The target is an ACT domain-containing protein from Gammaproteobacteria, possibly one domain of a longer chain. The site is mostly a surface of β-strands and their adjoining loops, with hydrophobic residues flanked by charged ones, and the binder is a nanobody.

Target sequence: MPRNGGPRLAIVNANVPHMIERISKAISGAGINIMDMLNKSRGDIACTLVDTAASVSAETVAQISDIEGVLGVRVL

Starting nanobody: QVQLVESGGRLVQTGGSLRLSCAASGDTSSIDHNGWFRQAPGKEREFVAAIQPEEGPTYYADSVAGRFTISRDNAKNTVALQMNSLKPEDTAIYYCAAVQFLYDGDIDAYWGQGTQVTVSS

Computed backbone of the complex, before any changes:
């Protein structure tokens, strides 16, 4: 997914059901619009990229980090 | 290219403790996440714990939270898993994993050969 110069999250997650739903709910619940989203898996591990309209707060990063199956969150 | 070697797996009693270690070599500066997965006989490999290399957060499966602690020694390029209050359900082959982000949101995942942990009742 090409960069558009805006805020981006990179989430590494276990390849289990409902991960995209849970990640997007956490971001939308913070009132932040998702501009683009990509999920790519490789066996038991996947990466989820999310381009957001505004910078994601530390509180929202912590909420994403608390989702079972999240292996890491990076703000790019 | 990254090579991972696990060590420390053995037979322990229920309620016991064990420390696993994972040594990384090769292009380790490109690793974005380290983790541990496990596979019990007849089951799919499942997530156990993960850590980001530079004093980043730790992440745990609900089944091990509060009992297992992942840590990283950046000087030695090693990742450890401290396992306390072990249960027979923790019996599995434990695999060290390393994840590298690639261009366009793809990833590379590297795996060790695994180390056997057996928890007897």
């Amino acid at each position: 997914m090409p960069r558009n110069g805006g805020p981006r999250l990179a989430i590494v997650n276990a390849n289990v059901p409902h991960m995209i739903e849970r990640i997007s709910k956490a971001i939308s619940g913070a009132g932040i619009n998702i501009m683009d989203m990509l999920n790519k898996s490789r066996g038991d591990i996947a990466c989820t990229l999310v381009d957001t309209a505004a910078s994601v707060s530390a509180e929202t990063v912590a909420q994403i980090s608390d989702i079972e199956g999240v292996l890491g969150v990076r703000v790019l | 290219q990254v090579q991972l070697v696990e060590s420390g797996g053995r037979l322990v009693q229920t309620g016991g403790s064990l420390r696993l270690s994972c040594a990384a070599s090769g292009d380790t500066s490109s690793i974005d996440h380290n983790g541990w997965f496990r596979q019990a006989p007849g089951k799919e490999r499942e997530f156990v714990a993960a850590i980001q290399p530079e004093e980043g957060p730790t992440y745990y499966a609900d089944s091990v939270a509060g009992r297992f602690t992942i840590s990283r020694d950046n000087a030695k390029n090693t990742v450890a898993l401290q396992m306390n209050s072990l249960k027979p359900e923790d019996t599995a082959i434990y695999y060290c994993a390393a994840v590298q982000f690639l261009y366009d949101g793809d990833i590379d995942a590297y795996w060790g050969q695994g180390t056997q942990v057996t928890v007897s009742s």

Residues are numbered sequentially along each chain, without an antibody numbering scheme. All structures and outcomes here are computed predictions, untested by experiment. Each round edits the nanobody and compares the result with the current lead, initially the starting design.

The first round tries Gln52Trp in CDR2, where the glutamine rests on the target's Gly72 and hydrogen-bonds to the backbone of Val73. Adding this edit should make binding much weaker. The variant has no dependable modelled pose, perhaps because an indole cannot reproduce the glutamine's bond in the space available.

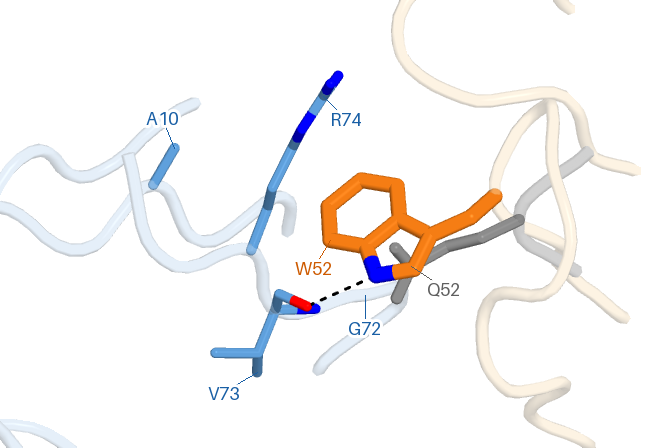
Gln52Trp near the target's Ala10, Gly72, Val73 and Arg74, with the old side chain gray, the new one orange and target residues blue. Throughout, dashed lines are the polar contacts of just the one model drawn; the text follows the consensus of the predictions, so the two can differ.

His33Ile replaces a CDR1 histidine that lies against the target's Val12 and Gly72. Under this variant, the predicted interaction is essentially unaffected. Isoleucine keeps Val12 and trades Gly72 for Leu71, while small gains and losses elsewhere appear to cancel. The starting design remains the lead.

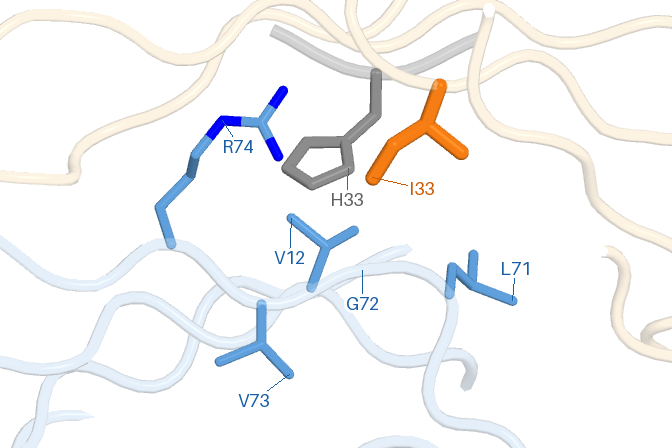
His33Ile beside the target's Val12, Leu71, Gly72 and Arg74.

Next door, the binder's Asp32 makes a salt bridge and a backbone hydrogen bond with the target's Arg74. Asp32Arg likely makes the nanobody a looser binder. Its placement becomes uncertain, plausibly because an attractive charge pair turns into a repulsive one.

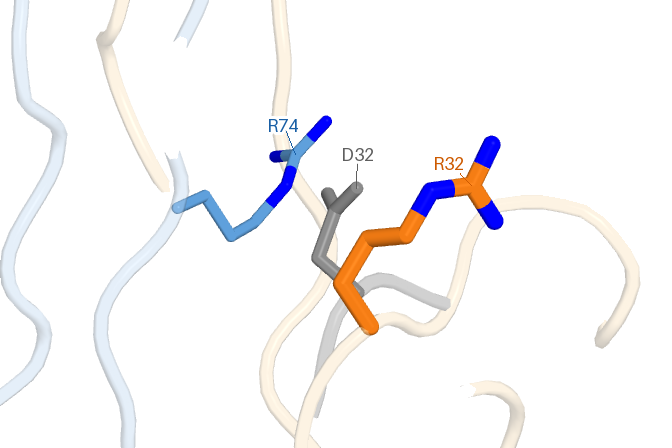
Asp32Arg with the target's Arg74.

His33Phe puts a larger, nonpolar ring in place of the histidine on the target's Val12 and Gly72. With it present, the binder's hold is predicted to loosen. No reliable arrangement emerges. Since isoleucine is tolerated in this background, the ring's size or shape is a likelier cause than lost polarity.

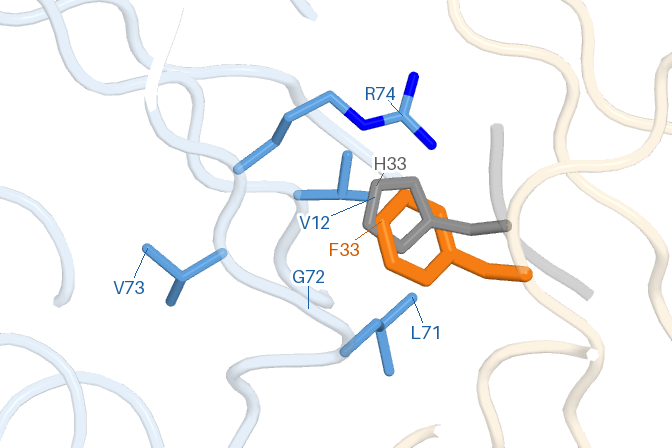
Ring exchange His33Phe near the target's Val12, Leu71, Gly72 and Arg74.

Ala109Gln lengthens a CDR3 residue that only grazes the target's Ile45. The edit is expected to weaken the complex, and the binding geometry is left unresolved. A longer polar side chain may fit poorly beside this hydrophobic residue.

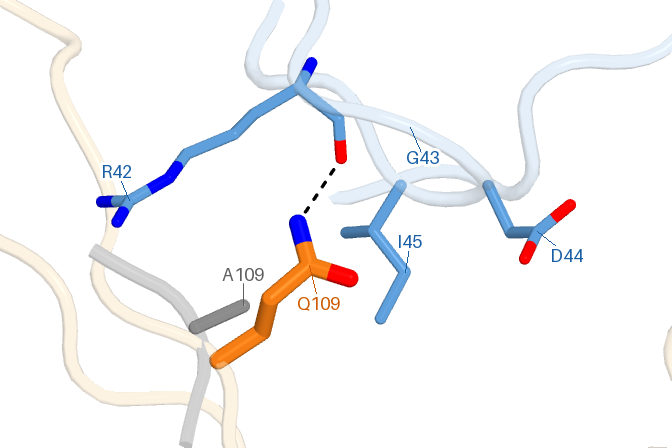
Ala109Gln near the target's Arg42, Gly43, Asp44 and Ile45.

Ile31Tyr changes a CDR1 residue with no persistent target contact. The modelled interaction suffers badly, and the variant finds no convincing pose. Contacts do not explain this, although the isoleucine may support the loop that presents Asp32 and His33.

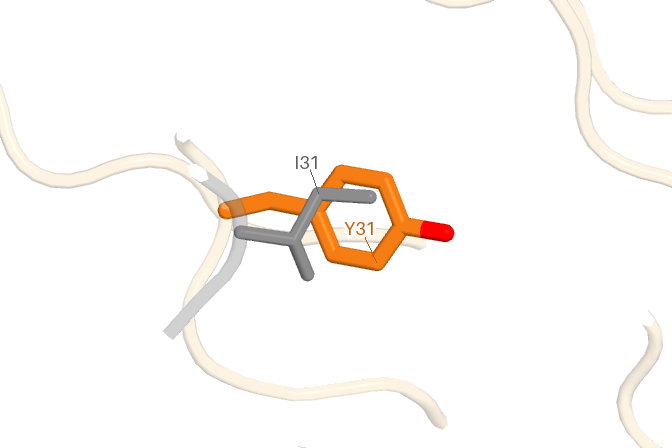
Ile31Tyr, with no target residue close enough to be drawn.

Phe101Leu alters a CDR3 side chain that spans the target's Ala10, Val12, Cys47 and Arg74. This edit should make binding much tighter. Leucine retains only Val12, but the binder's His33 gains a hydrogen bond to Arg74, and its Asp104 gains a backbone hydrogen bond to the target's Lys40. The binder's Asp106 loses its packing against that lysine. Removing the ring may let neighbouring polar groups settle closer to the target. The variant becomes the current lead.

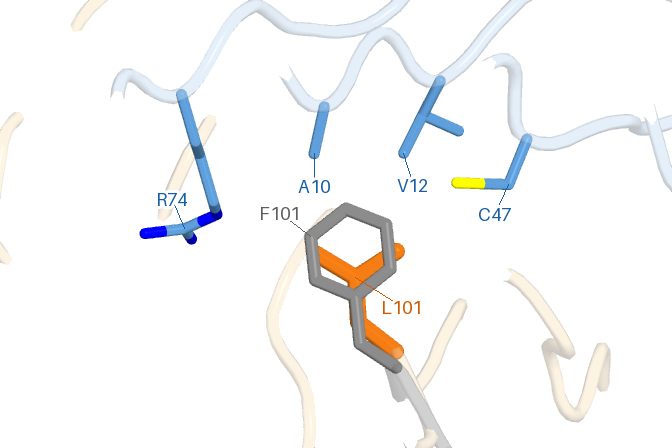
Phe101Leu among the target's Ala10, Val12, Cys47 and Arg74.

His33Ile is now tried on the Leu101 background, where the histidine touches the target's Val12 and Gly72 and also hydrogen-bonds to Arg74 and the Leu71 backbone. Under this variant, interaction is predicted to be disfavoured. Isoleucine packs against Val12 and Leu71 but can make neither bond, and the bonds from the binder's Asp32 to Arg74 and Gln52 to Val73 also disappear. The previously neutral edit probably carries a cost because the histidine now has polar work to do.

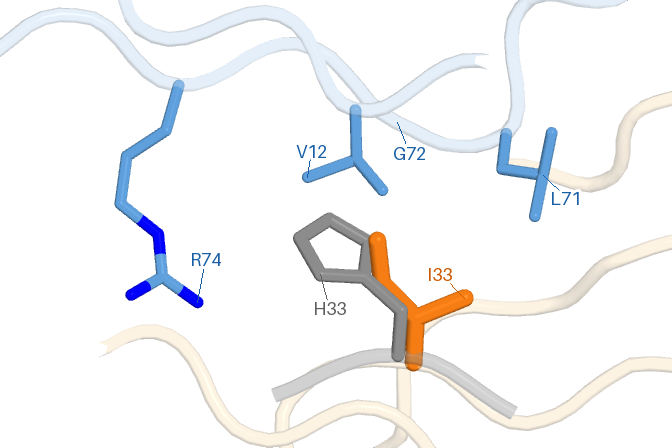
His33Ile in the Leu101 background, with the target's Val12, Leu71, Gly72 and Arg74.

Gln52Phe replaces the glutamine that contacts the target's Gly72 and Val73 backbone. It likely makes the nanobody a far looser binder than the current lead. As with tryptophan, no clear pose results, which is consistent with a phenyl ring having no way to make the hydrogen bond.

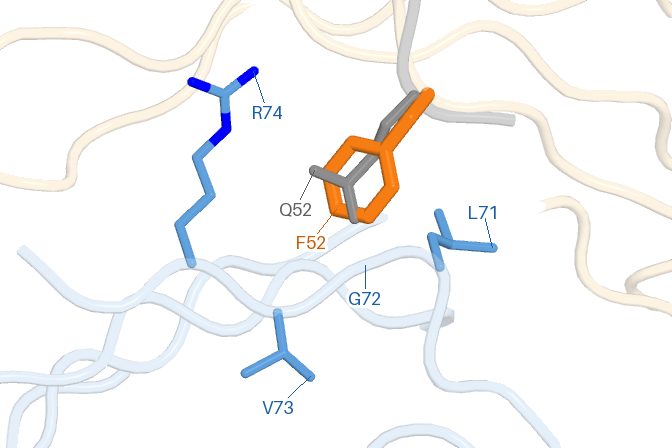
Gln52Phe beside the target's Leu71, Gly72, Val73 and Arg74.

Gln52Glu keeps the shape of that same side chain, on Gly72 and the Val73 backbone, while adding a negative charge. Provided this edit is present, the predicted hold loosens. Glutamate preserves both contacts, yet hydrogen bonds are lost elsewhere, from the binder's His33 to Arg74, Tyr59 to Val73 and Asp104 to Lys40. The charge may unsettle a network that suits a neutral amide.

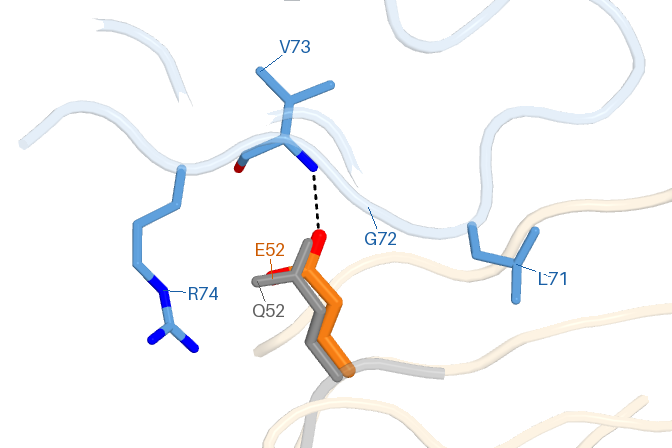
Gln52Glu with the target's Leu71, Gly72, Val73 and Arg74.

In CDR3, Asp106 forms a salt bridge with the target's Lys40. Asp106Ser is expected to weaken the complex greatly, and the model cannot place the variant with confidence. Serine is both shorter and uncharged, so either reach or charge could be responsible.

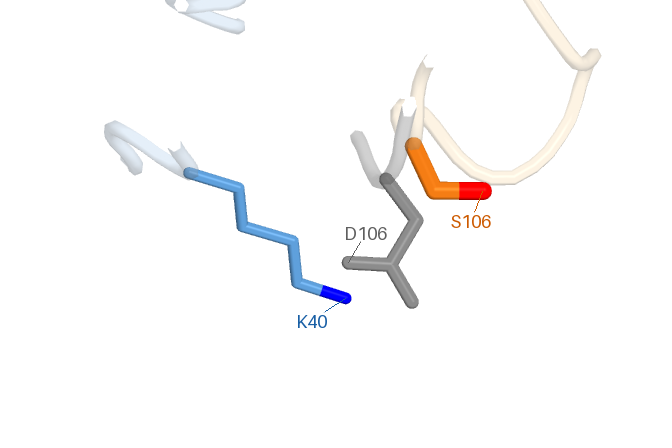
Asp106Ser and the target's Lys40.

Asp106Asn removes the charge from the same Lys40 partner but keeps its length. The modelled interaction is about unchanged, and the lead keeps its aspartate. Asparagine replaces the salt bridge with a hydrogen bond to the lysine. Taken with the serine result, this suggests that reaching Lys40 with a polar group matters more than carrying a charge.

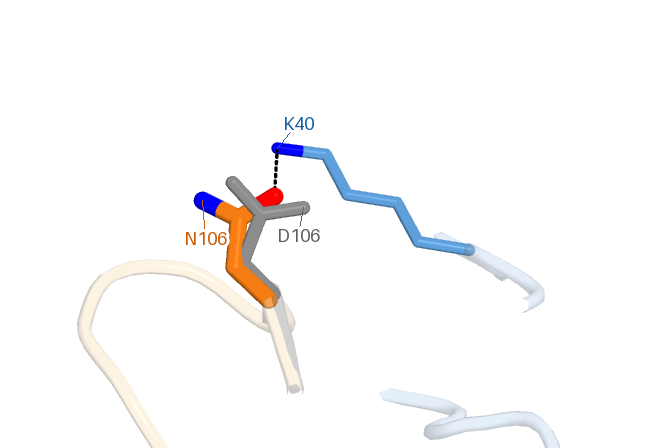
Asp106Asn next to the target's Lys40.

Gln52Gly removes the side chain that meets the target's Gly72 and Val73. This edit should make binding much weaker. The pose again becomes indeterminate, so excess bulk cannot be the whole explanation at this position. The glutamine's own contacts seem to be needed, though glycine may also make the loop more flexible.

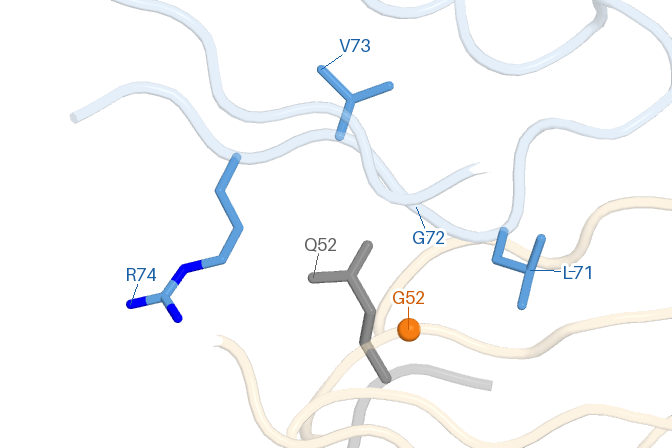
Gln52Gly near the target's Leu71, Gly72, Val73 and Arg74.

Gln52His offers a polar ring in place of the amide at Gly72 and the Val73 backbone. Under this variant, the computed interaction is strongly disfavoured. Histidine makes no lasting target contact, and the binder's Asp32 and His33 lose their hydrogen bonds to Arg74. Some new CDR3 packing does not compensate. Polarity apparently helps only with the reach and geometry that glutamine and glutamate share.

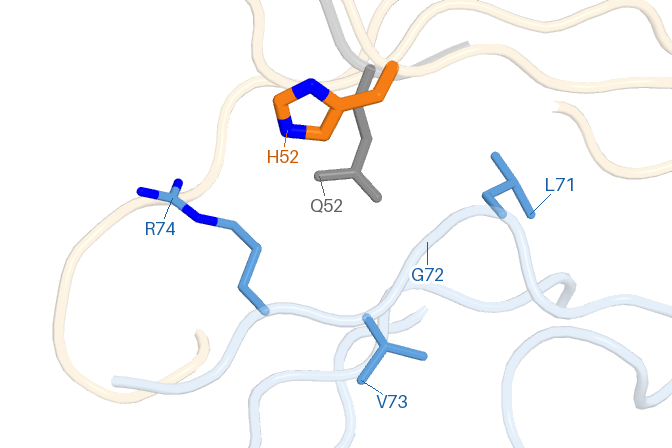
Gln52His alongside the target's Leu71, Gly72, Val73 and Arg74.

Gly105Leu adds a side chain where CDR3 brushes the target's Lys40, Cys47 and Leu49. It likely makes the nanobody a much looser binder, and no trustworthy pose is obtained. Despite the hydrophobic neighbours, there may be no room for leucine, or the loop may need a backbone conformation that favours glycine.

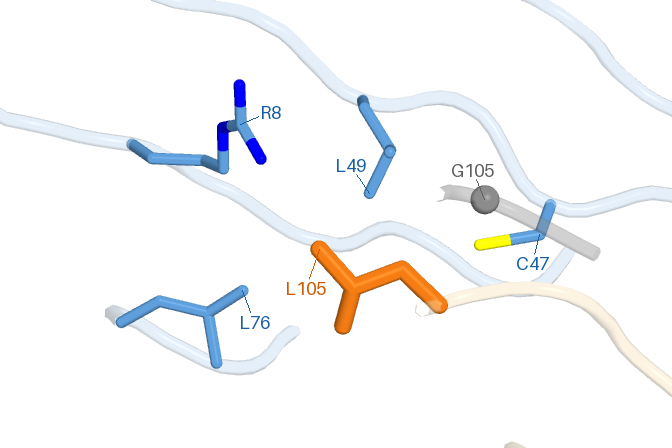
Gly105Leu near the target's Arg8, Cys47, Leu49 and Leu76.

Glu54Arg reverses the charge of a CDR2 residue that has no stable contact with the target. With this edit present, the binder's hold is predicted to tighten. The new arginine sits near the target's Arg74, a nominally repulsive pairing, while the binder's Asp104 gains a hydrogen bond to the backbone of the target's Met1. These contacts do not readily explain the gain, which may be indirect. The edit is carried forward.

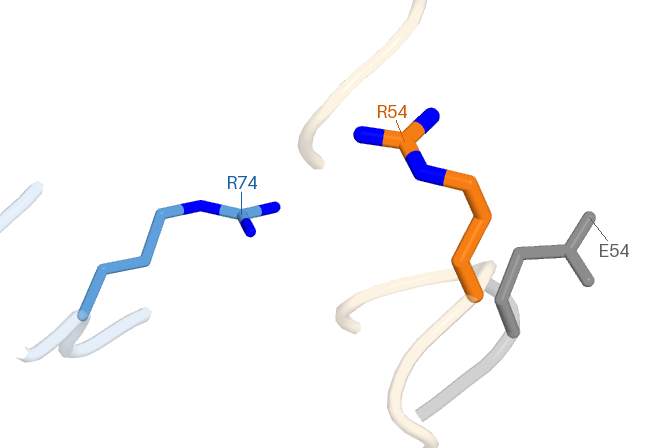
Glu54Arg with the target's Arg74.

The best design overall is Glu54Arg+Phe101Leu. It has a confidently modelled interface and is predicted to bind far better than the starting nanobody.

Final sequence: QVQLVESGGRLVQTGGSLRLSCAASGDTSSIDHNGWFRQAPGKEREFVAAIQPREGPTYYADSVAGRFTISRDNAKNTVALQMNSLKPEDTAIYYCAAVQLLYDGDIDAYWGQGTQVTVSS

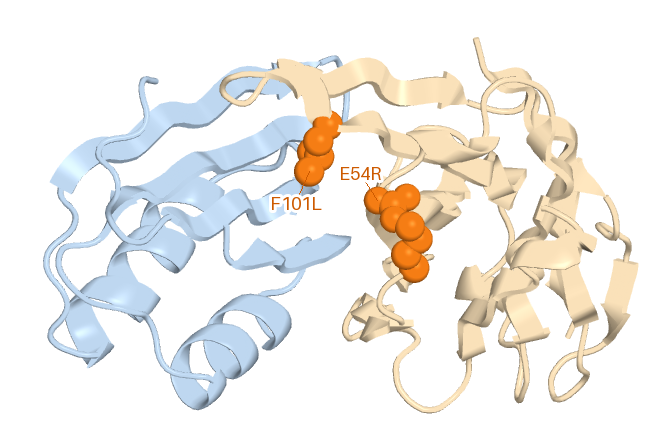
The final complex, with the target pale blue, the binder pale orange and the side chains that differ from the start as orange spheres.

Against this target, the predictions favour hydrophobic cover surrounded by precisely placed polar groups. The binder's Phe37, Phe47 and Ala50 cover the target's Leu71, while Phe37, Val99, Ile107 and Trp111 gather around Ile45, although none of these binder positions was varied. Over the target's Val12, leucine is preferred to phenylalanine at binder position 101, despite touching less.

The target's strand from Leu71 to Arg74 calls for hydrogen-bonding partners. The binder does best with glutamine at 52, bonding to the Val73 backbone alongside Tyr59, and with histidine at 33 once Leu101 is present. Asp32 and Glu55 also engage Arg74 in the final model. The target's Lys40 accepts aspartate or asparagine at binder position 106, and its Arg42 and Asp44 pair with the binder's Asp108 and Arg45. Arginine is favoured at binder position 54, for reasons that remain unclear.

The predictions argue against replacing the binder's Gln52, shortening Asp106 to serine, putting arginine at 32, or introducing the bulkier side chains tried at 31, 33, 105 and 109. A position with little or no target contact is not necessarily free to change.